The starting design is an antibody Fv that sits on a site of helices and loops in its target, the inhibitor of vertebrate lysozyme from Gluconacetobacter. All structures and binding outcomes here are computed predictions, not measurements.

Target: MMPFVPGSIRRLPACVLIAALACLTMARAHAAGQPQTADLLLEAPYRQAYVAMQRFPDWIRRGRATSAPSSQVTMDGQTYIVGHLCQPHDCGNNQLDIVFAPGGRAAWGLLHTRTDESHPFLQSWLGAPDEKMQALLLRAYAAGNPESR

Starting design: VH: DVQLQESGPSLVKPSQTLSLTCSVTGDSVTSDYWSWIRKFPGNRLEYMGFVSPSGKVVYNPSLKSRISITRDTSKNQYYLDLNSVTTEDTATYYCANLDLDYWGQGTLVTVSA VL: DIVLTQSPATLSVTPGNSVSLSCRASQSVYDMLHWYQQKSHESPRLLIKYASTRESGIPSRFSGSGSGTDFTLSINSVETEDFGMYFCQQDYIFPYTFGGGTKLEIK

Predicted structure:
């Protein structure tokens, strides 16, 4: 957050999530060599955890969609990895936030889907996240979508 | 529509490097995952490796120090180099995307003295 | 490496009859199992993705089922154009692997 400029909100481009927005300042910690979410899903523990998540649509099954850089979050002394994918050519309406446990031992997801901007999002939880993981996933979504409402 | 076409020699001598080119049309070589697959005599298929849009390469461990996959974005091509070939490397080589829903026509490479 | 075992190796069938081809994985691949057809002098063609989802343009007589380790490709009322090789392929854990194939031939 930089000093406020009259009439505008500075330095908080809404999205780290879409390929066009992946070049924005939101990636300041993420652009520092953090792997793309889609590349992380090429590594065995993360791919295994991702595939074990249930009830996801075709566009996310292989983990190859429009990808954002991953980031790290520390909770209760443990490091979790947060990732984001969205449906190619329809990222505003179809997004997936993912949290990986340390070492890729498990994964949880939050899927946001809607028909178009005139409809509310349907939220779908993947991998049965508890309240703590749900809160983390909602914060991940909000970080990428601060002005989407 | 995406089209893939292999090119390169059809005959390679043992101990040499097998080098193949895949020309990609209808998509950018940096917009998808691009792979090499080979089919041995007797219909055994092997997934050799691929390169991601970010440029990360993943190789089948069975080929590890012998294989290299690279790209040239200005020509919209990607390449296979397989070092130190033997007659066991005789196969039809295919370029494809990672999901294997687009395939080249395949090129037979024979390794023989 | 995950081994995919296809059976039978050869399946002879009279056109109009139905067949089932088996693929068994050495460990669970969830639904990350795909089916390909390869006719003589052609490149492989994707038929079924994710065990049961038919690829666009594939006739409805082709269907897939199974999950985990046991998978089946079914061809209802085989047509003469269906003869050729059939391969299963997994992309759960690299190296991604193929089955040894089933040859579908006329009899």
């Amino acid at each position: 957050m930089m000093p406020f400029v009259p009439g505008s909100i500075r330095r908080l481009p809404a999205c780290v999530l879409i390929a066009a927005l992946a070049c924005l300042t939101m990636a300041r910690a993420h652009a520092a060599g953090q792997p793309q979410t889609a590349d992380l899903l090429l590594e065995a523990p993360y791919r295994q955890a991702y595939v074990a998540m249930q009830r996801f649509p075709d566009w996310i099954r292989r983990g190859r969609a429009t990808s954002a850089p991953s980031s790290q979050v520390t909770m209760d002394g443990q490091t979790y990895i947060v990732g984001h994918l969205c449906q190619p050519h329809d990222c505003g309406n179809n997004q997936l936030d993912i949290v990986f446990a340390p070492g890729g031992r498990a994964a949880w997801g939050l899927l946001h889907t809607r028909t178009d901007e005139s409809h509310p999002f349907l939220q779908s939880w993947l991998g049965a996240p508890d309240e703590k993981m749900q809160a983390l996933l909602l914060r991940a979504y909000a970080a990428g979508n601060p002005e989407s409402r | 529509d995406v089209q893939l076409q292999e090119s390169g020699p059809s005959l390679v001598k043992p101990s040499q490097t097998l080098s193949l080119t895949c020309s990609v049309t209808g998509d950018s070589v940096t917009s998808d995952y691009w792979s090499w697959i080979r089919k041995f005599p007797g219909n055994r298929l092997e997934y050799m490796g691929f390169v991601s849009p970010s440029g990360k390469v993943v190789y089948n461990p069975s080929l590890k120090s012998r294989i290299s996959i690279t790209r040239d974005t200005s020509k919209n091509q990607y390449y296979l180099d397989l070092n130190s070939v033997t007659t066991e490397d005789t196969a039809t080589y295919y370029c494809a995307n990672l999901d294997l829903d687009y395939w080249g026509q395949g090129t037979l490479v024979t390794v023989s003295a | 490496d995950i081994v995919l075992t296809q059976s039978p190796a050869t399946l002879s069938v009279t056109p109009g009859n139905s067949v089932s081809l088996s693929c068994r994985a050495s460990q669970s691949v969830y639904d990350m199992l795909h089916w390909y057809q390869q006719k003589s002098h052609e490149s492989p063609r994707l038929l079924i993705k994710y065990a049961s989802t038919r690829e666009s343009g594939i006739p409805s007589r082709f269907s897939g089922s199974g999950s985990g380790t046991d998978f089946t490709l079914s061809i209802n009322s085989v047509e003469t154009e269906d003869f050729g090789m059939y391969f299963c392929q997994q992309d759960y854990i690299f190296p991604y692997t193929f089955g040894g194939g089933t040859k579908l031939e006329i009899k």

Numbering runs sequentially along each chain. Heavy-chain D99 and light-chain D91 both form salt bridges with target R62 and R64, with heavy-chain Y33 and L98 and light-chain Y50 packed around these arginines. Heavy-chain CDR-H2 meets target D39, L42 and E43, while light-chain Y30 and Y92 cover the helix bearing target Q48, V51 and A52.

What does heavy-chain L100G do in CDR-H3? It scores above the starting design and becomes the running best. Neither leucine nor glycine holds a steady target contact, but neighbouring heavy-chain D99 gains a backbone hydrogen bond to target R62. Glycine may let the loop settle into a more suitable shape.

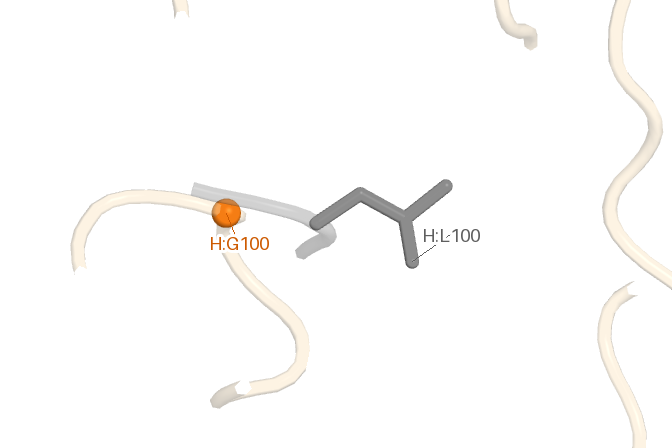
Heavy-chain L100G, with the old side chain gray and the new one orange; target residues, blue in these close-ups, are too distant to appear. Only one of the repeated predictions is pictured each time, with dashes for its possible hydrogen bonds; the text counts only contacts that most of the models share.

How does heavy-chain Y33S/S54E with light-chain Y92F fare? This candidate scores far below the running best and cannot be placed reliably. Heavy-chain Y33 lay against target L42 and R64, heavy-chain S54 hydrogen-bonded to target D39, and light-chain Y92 covered target Q48 and V51. Losing a ring or putting glutamate beside aspartate could hurt, but the swaps cannot be separated.

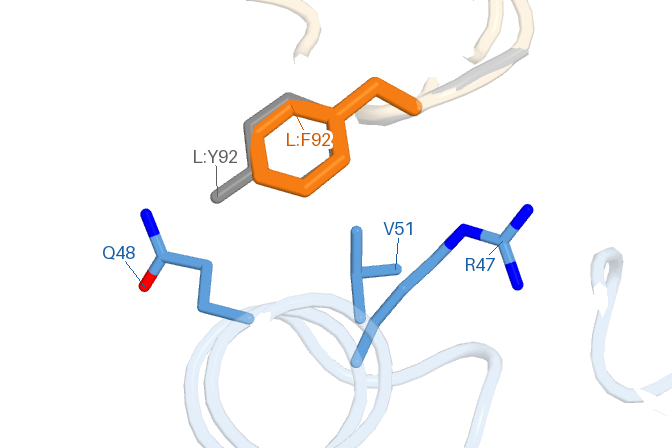
Light-chain Y92F by target R47, Q48 and V51, with the candidate laid onto the earlier pose.

What about heavy-chain Y33P with light-chain D31N/I93V? It also falls far below the running best, with no dependable pose. The swaps remove the heavy-chain tyrosine ring, neutralize an aspartate that pairs with target R55 in the running best, and shorten a side chain touching target A44 and Q48. Any of them might contribute.

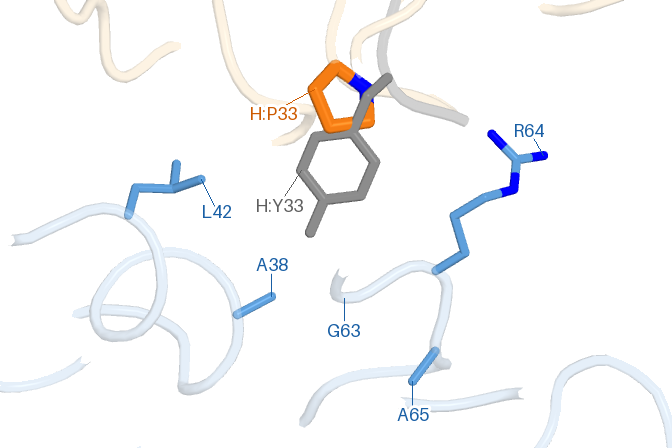
Heavy-chain Y33P near target A38, L42, G63, R64 and A65.

What happens with heavy-chain S52R in CDR-H2? The candidate scores below the running best. Serine hydrogen-bonded to target D39; arginine forms a salt bridge with it and touches target L42. However, heavy-chain S54 loses its hydrogen bond to D39, and heavy-chain K56 its salt bridge to target E43. The long side chain seems to disrupt more than it adds.

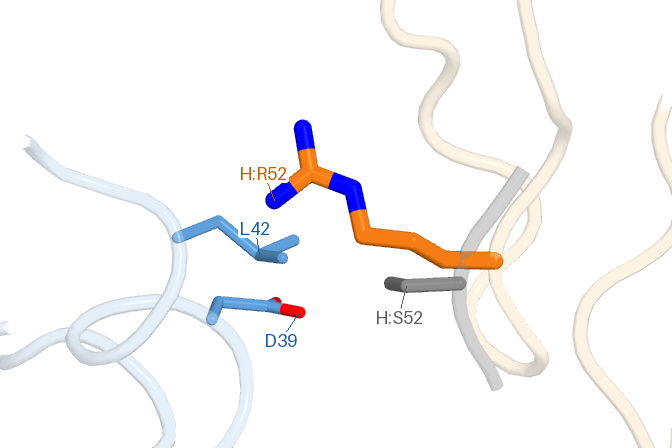
Heavy-chain S52R beside target D39 and L42.

How does light-chain Y50S in CDR-L2 compare? It lands far below the running best. Tyrosine rested against target R61 and R62, whereas serine only grazes R62. The backbone hydrogen bond from heavy-chain D99 also disappears, as does the contact between light-chain Y30 and target A52. A broad side chain here probably steadies the arginines and the surrounding fit.

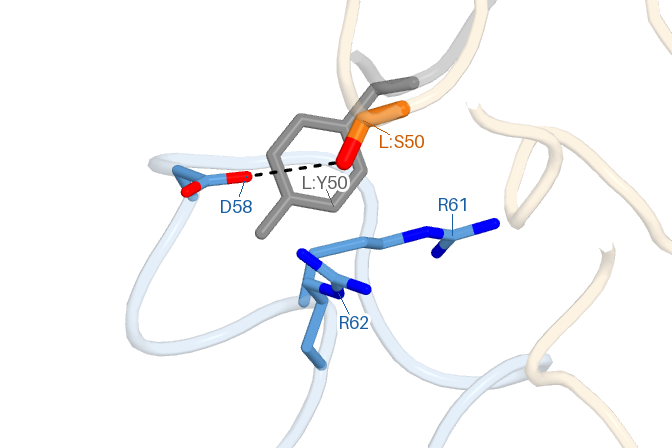
Light-chain Y50S near target D58, R61 and R62.

Where does light-chain Y92R in CDR-L3 leave the design? Far below the running best, and without a trustworthy pose. Tyrosine lay over target Q48 and V51 while making a backbone hydrogen bond to target R47. A positive charge plausibly suits neither the nonpolar valine nor the nearby arginine.

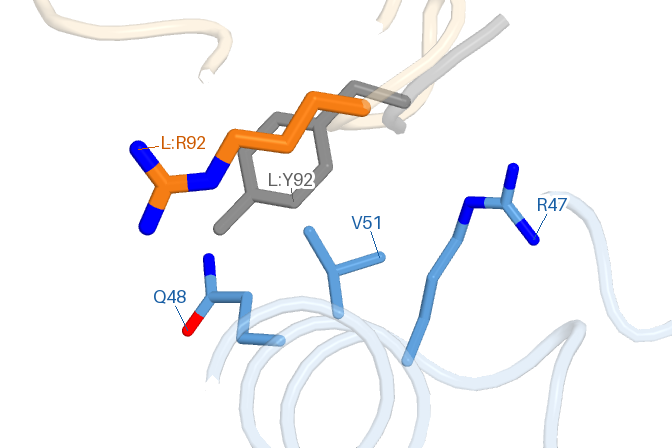
Light-chain Y92R by target R47, Q48 and V51.

What comes of heavy-chain Y33G with light-chain Y30H/Y50I? The candidate scores below the running best. Glycine gives up the contacts with target L42 and R64, histidine keeps target V51 but loses A52, and isoleucine still meets target R61 and R62. Thinner packing is a likely cause, though no single swap can be blamed.

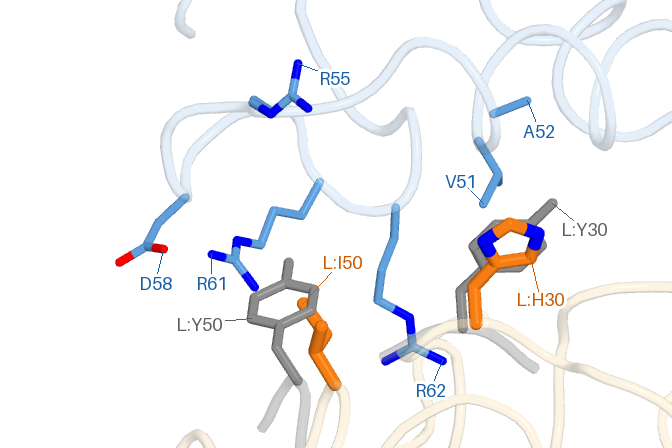
Light-chain Y50I and Y30H with target V51, A52, R55, D58, R61 and R62.

What is the effect of heavy-chain D99A? It scores far below the running best. Alanine keeps the backbone hydrogen bond to target R62 but cannot form the salt bridges to R62 and R64. Heavy-chain L98 and light-chain D91 also lose hold of R64, and light-chain M32 of R62. The aspartate appears to organize both arginines for its neighbours.

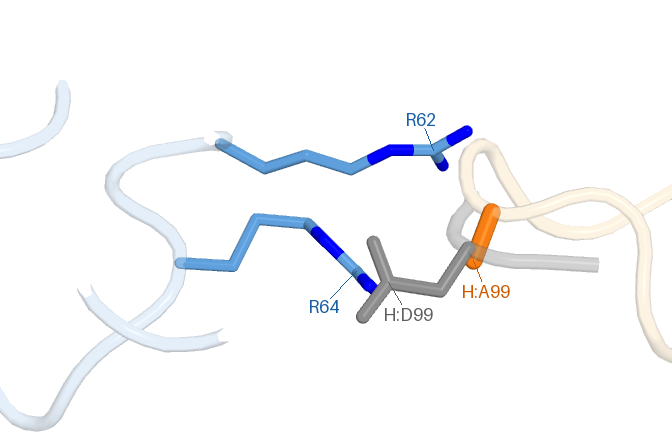
Heavy-chain D99A facing target R62 and R64.

How about heavy-chain S54N/D99K with light-chain Y50D? This comes out far below the running best, its placement uncertain. Lysine puts a positive charge where aspartate paired with target R62 and R64, while the other swaps alter a hydrogen-bond partner of target D39 and remove the ring beside target R61. Repulsion is plausible, but is not isolated here.

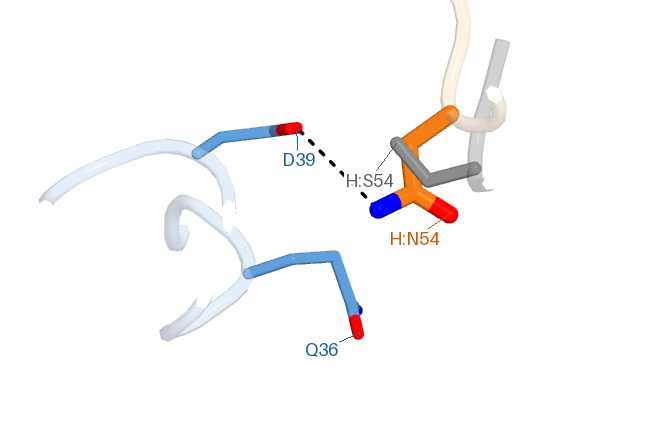
Heavy-chain S54N near target Q36 and D39.

And heavy-chain S54R/D99N with light-chain D31E? Again the candidate scores far below the running best, and no reliable pose emerges. Asparagine has aspartate's size without the charge that paired with target R62 and R64. The partners of target D39 and R55 also grow longer, so the lost charge is only one possible cause.

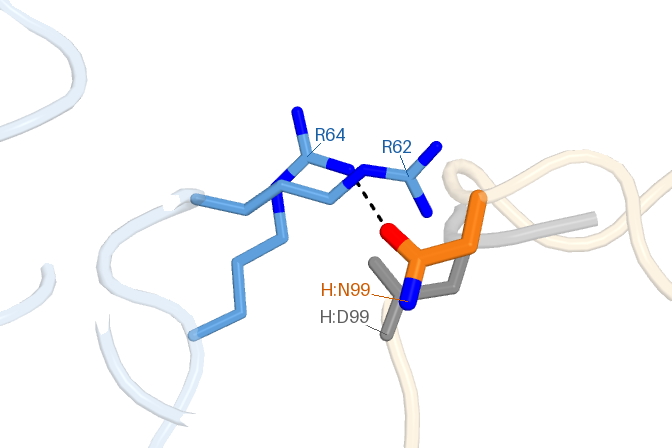
Heavy-chain D99N facing target R62 and R64.

What follows from heavy-chain S54D/L98F with light-chain I93V? The result is far below the running best, with the pose unresolved. Aspartate could repel target D39, phenylalanine could crowd target R64 where leucine fitted, and valine offers less surface to target A44 and Q48. These remain untested explanations.

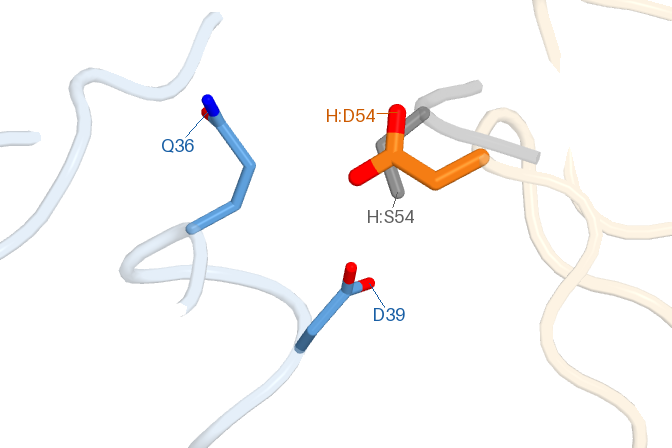
Heavy-chain S54D near target Q36 and D39.

How does heavy-chain F50M/S54K with light-chain I93L do? It scores below the running best. Methionine still touches target L42, and leucine adds target R47 to the contacts with A44 and Q48. Lysine, however, rests on target Q36 instead of hydrogen-bonding to D39. Contacts with target R62 and A52 slip elsewhere, suggesting a poorer overall seating.

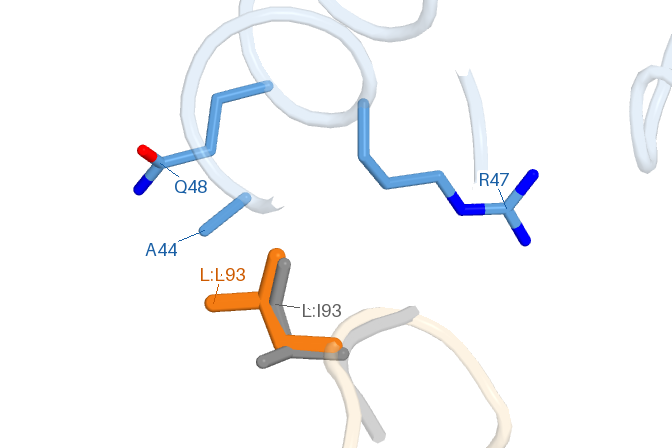
Light-chain I93L beside target A44, R47 and Q48.

What does heavy-chain D27E with light-chain Y92L/Y96L bring? It scores above the running best and takes its place. Heavy-chain position 27 has no steady target contact either way. Light-chain L92 preserves the backbone hydrogen bond to target R47 and the packing against Q48 and V51, while light-chain L96 drops faint contacts with target L42, R47 and R64. Elsewhere, light-chain K49 gains a salt bridge to target D58, and light-chain Y50 gains hydrogen bonds to D58 and R62. The smaller side chains may let the light chain reseat, but no swap earns the credit alone.

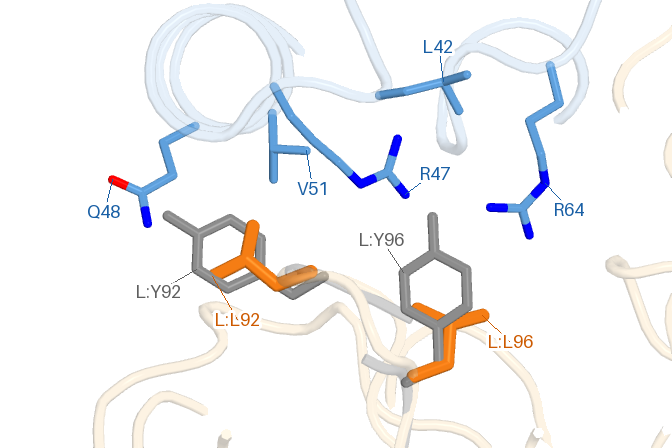
Light-chain Y92L and Y96L with target L42, R47, Q48, V51 and R64.

What about heavy-chain S31N with light-chain Y30S/I93S? This candidate drops far below the new running best. Heavy-chain position 31 still makes no steady contact. Light-chain S30 merely brushes target V51, where tyrosine covered V51 and A52, and light-chain S93 loses a faint touch on target Q48. Uncovering that nonpolar patch is the likeliest cause, though it is not tested alone.

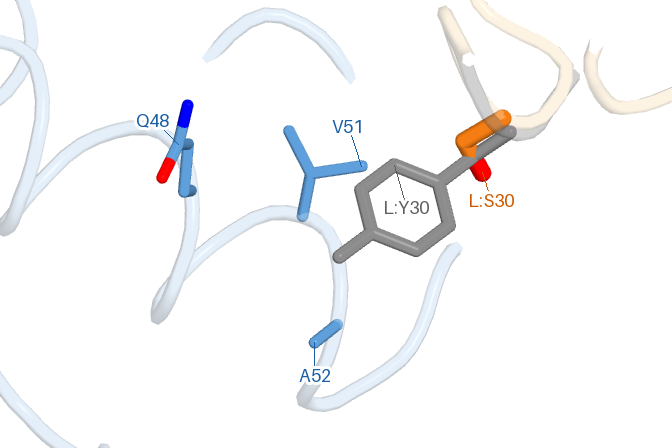
Light-chain Y30S by target Q48, V51 and A52.

How does heavy-chain L98A in CDR-H3 turn out? It scores far below the running best. Alanine still touches target R64, as leucine did, and heavy-chain V58 gains a contact with target L42, so the contacts do not explain the drop. Leucine's bulk may support the loop or enclose the arginine more fully.

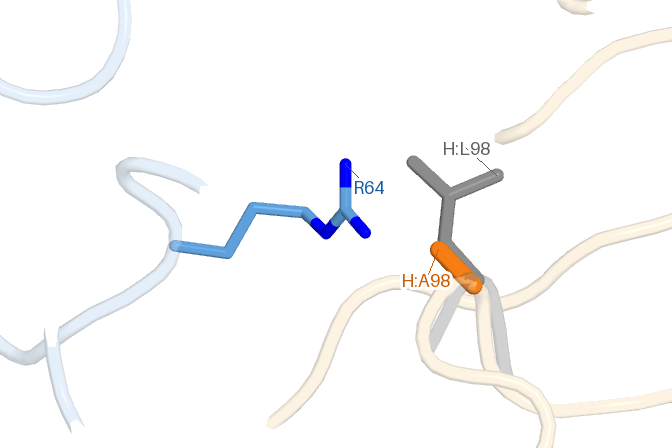
Heavy-chain L98A beside target R64.

The best design overall carries heavy-chain D27E/L100G and light-chain Y92L/Y96L. It scores far above the starting design, with a confidently predicted interface.

Final design: VH: DVQLQESGPSLVKPSQTLSLTCSVTGESVTSDYWSWIRKFPGNRLEYMGFVSPSGKVVYNPSLKSRISITRDTSKNQYYLDLNSVTTEDTATYYCANLDGDYWGQGTLVTVSA VL: DIVLTQSPATLSVTPGNSVSLSCRASQSVYDMLHWYQQKSHESPRLLIKYASTRESGIPSRFSGSGSGTDFTLSINSVETEDFGMYFCQQDLIFPLTFGGGTKLEIK

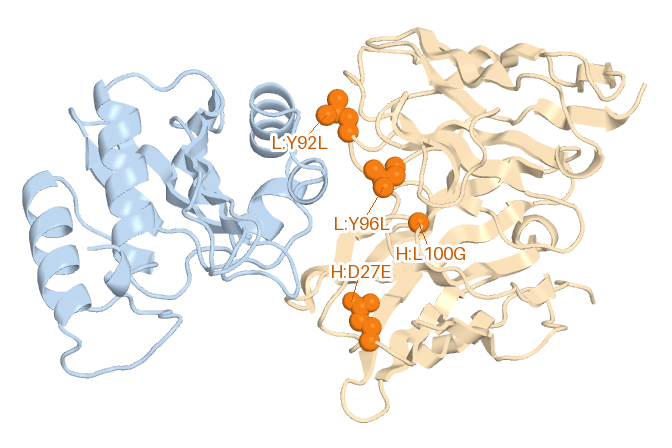
The whole final complex, with the target pale blue, the binder pale orange and side chains that differ from the start shown as orange spheres.

For this target, the predictions favor acidic side chains facing R62 and R64, enclosed by substantial packing. Single swaps support aspartate at heavy-chain 99, leucine at heavy-chain 98 and tyrosine at light-chain 50, as well as glycine at heavy-chain 100. Light-chain D91 joins the same modelled charge network, with light-chain D31 and K49 pairing at its edge, though none is tested alone.

Around target V51 and A52, the predictions favor uncharged bulk, such as tyrosine at light-chain 30 and leucine at light-chain 92. By target D39, they favor small hydrogen-bonding serines at heavy-chain 52 and, less certainly, 54. Combined swaps also suggest keeping heavy-chain Y33 against target R64. Avoid removing the charge at heavy-chain 99, trimming the side chains that flank the arginines, or placing arginine at heavy-chain 52 or light-chain 92.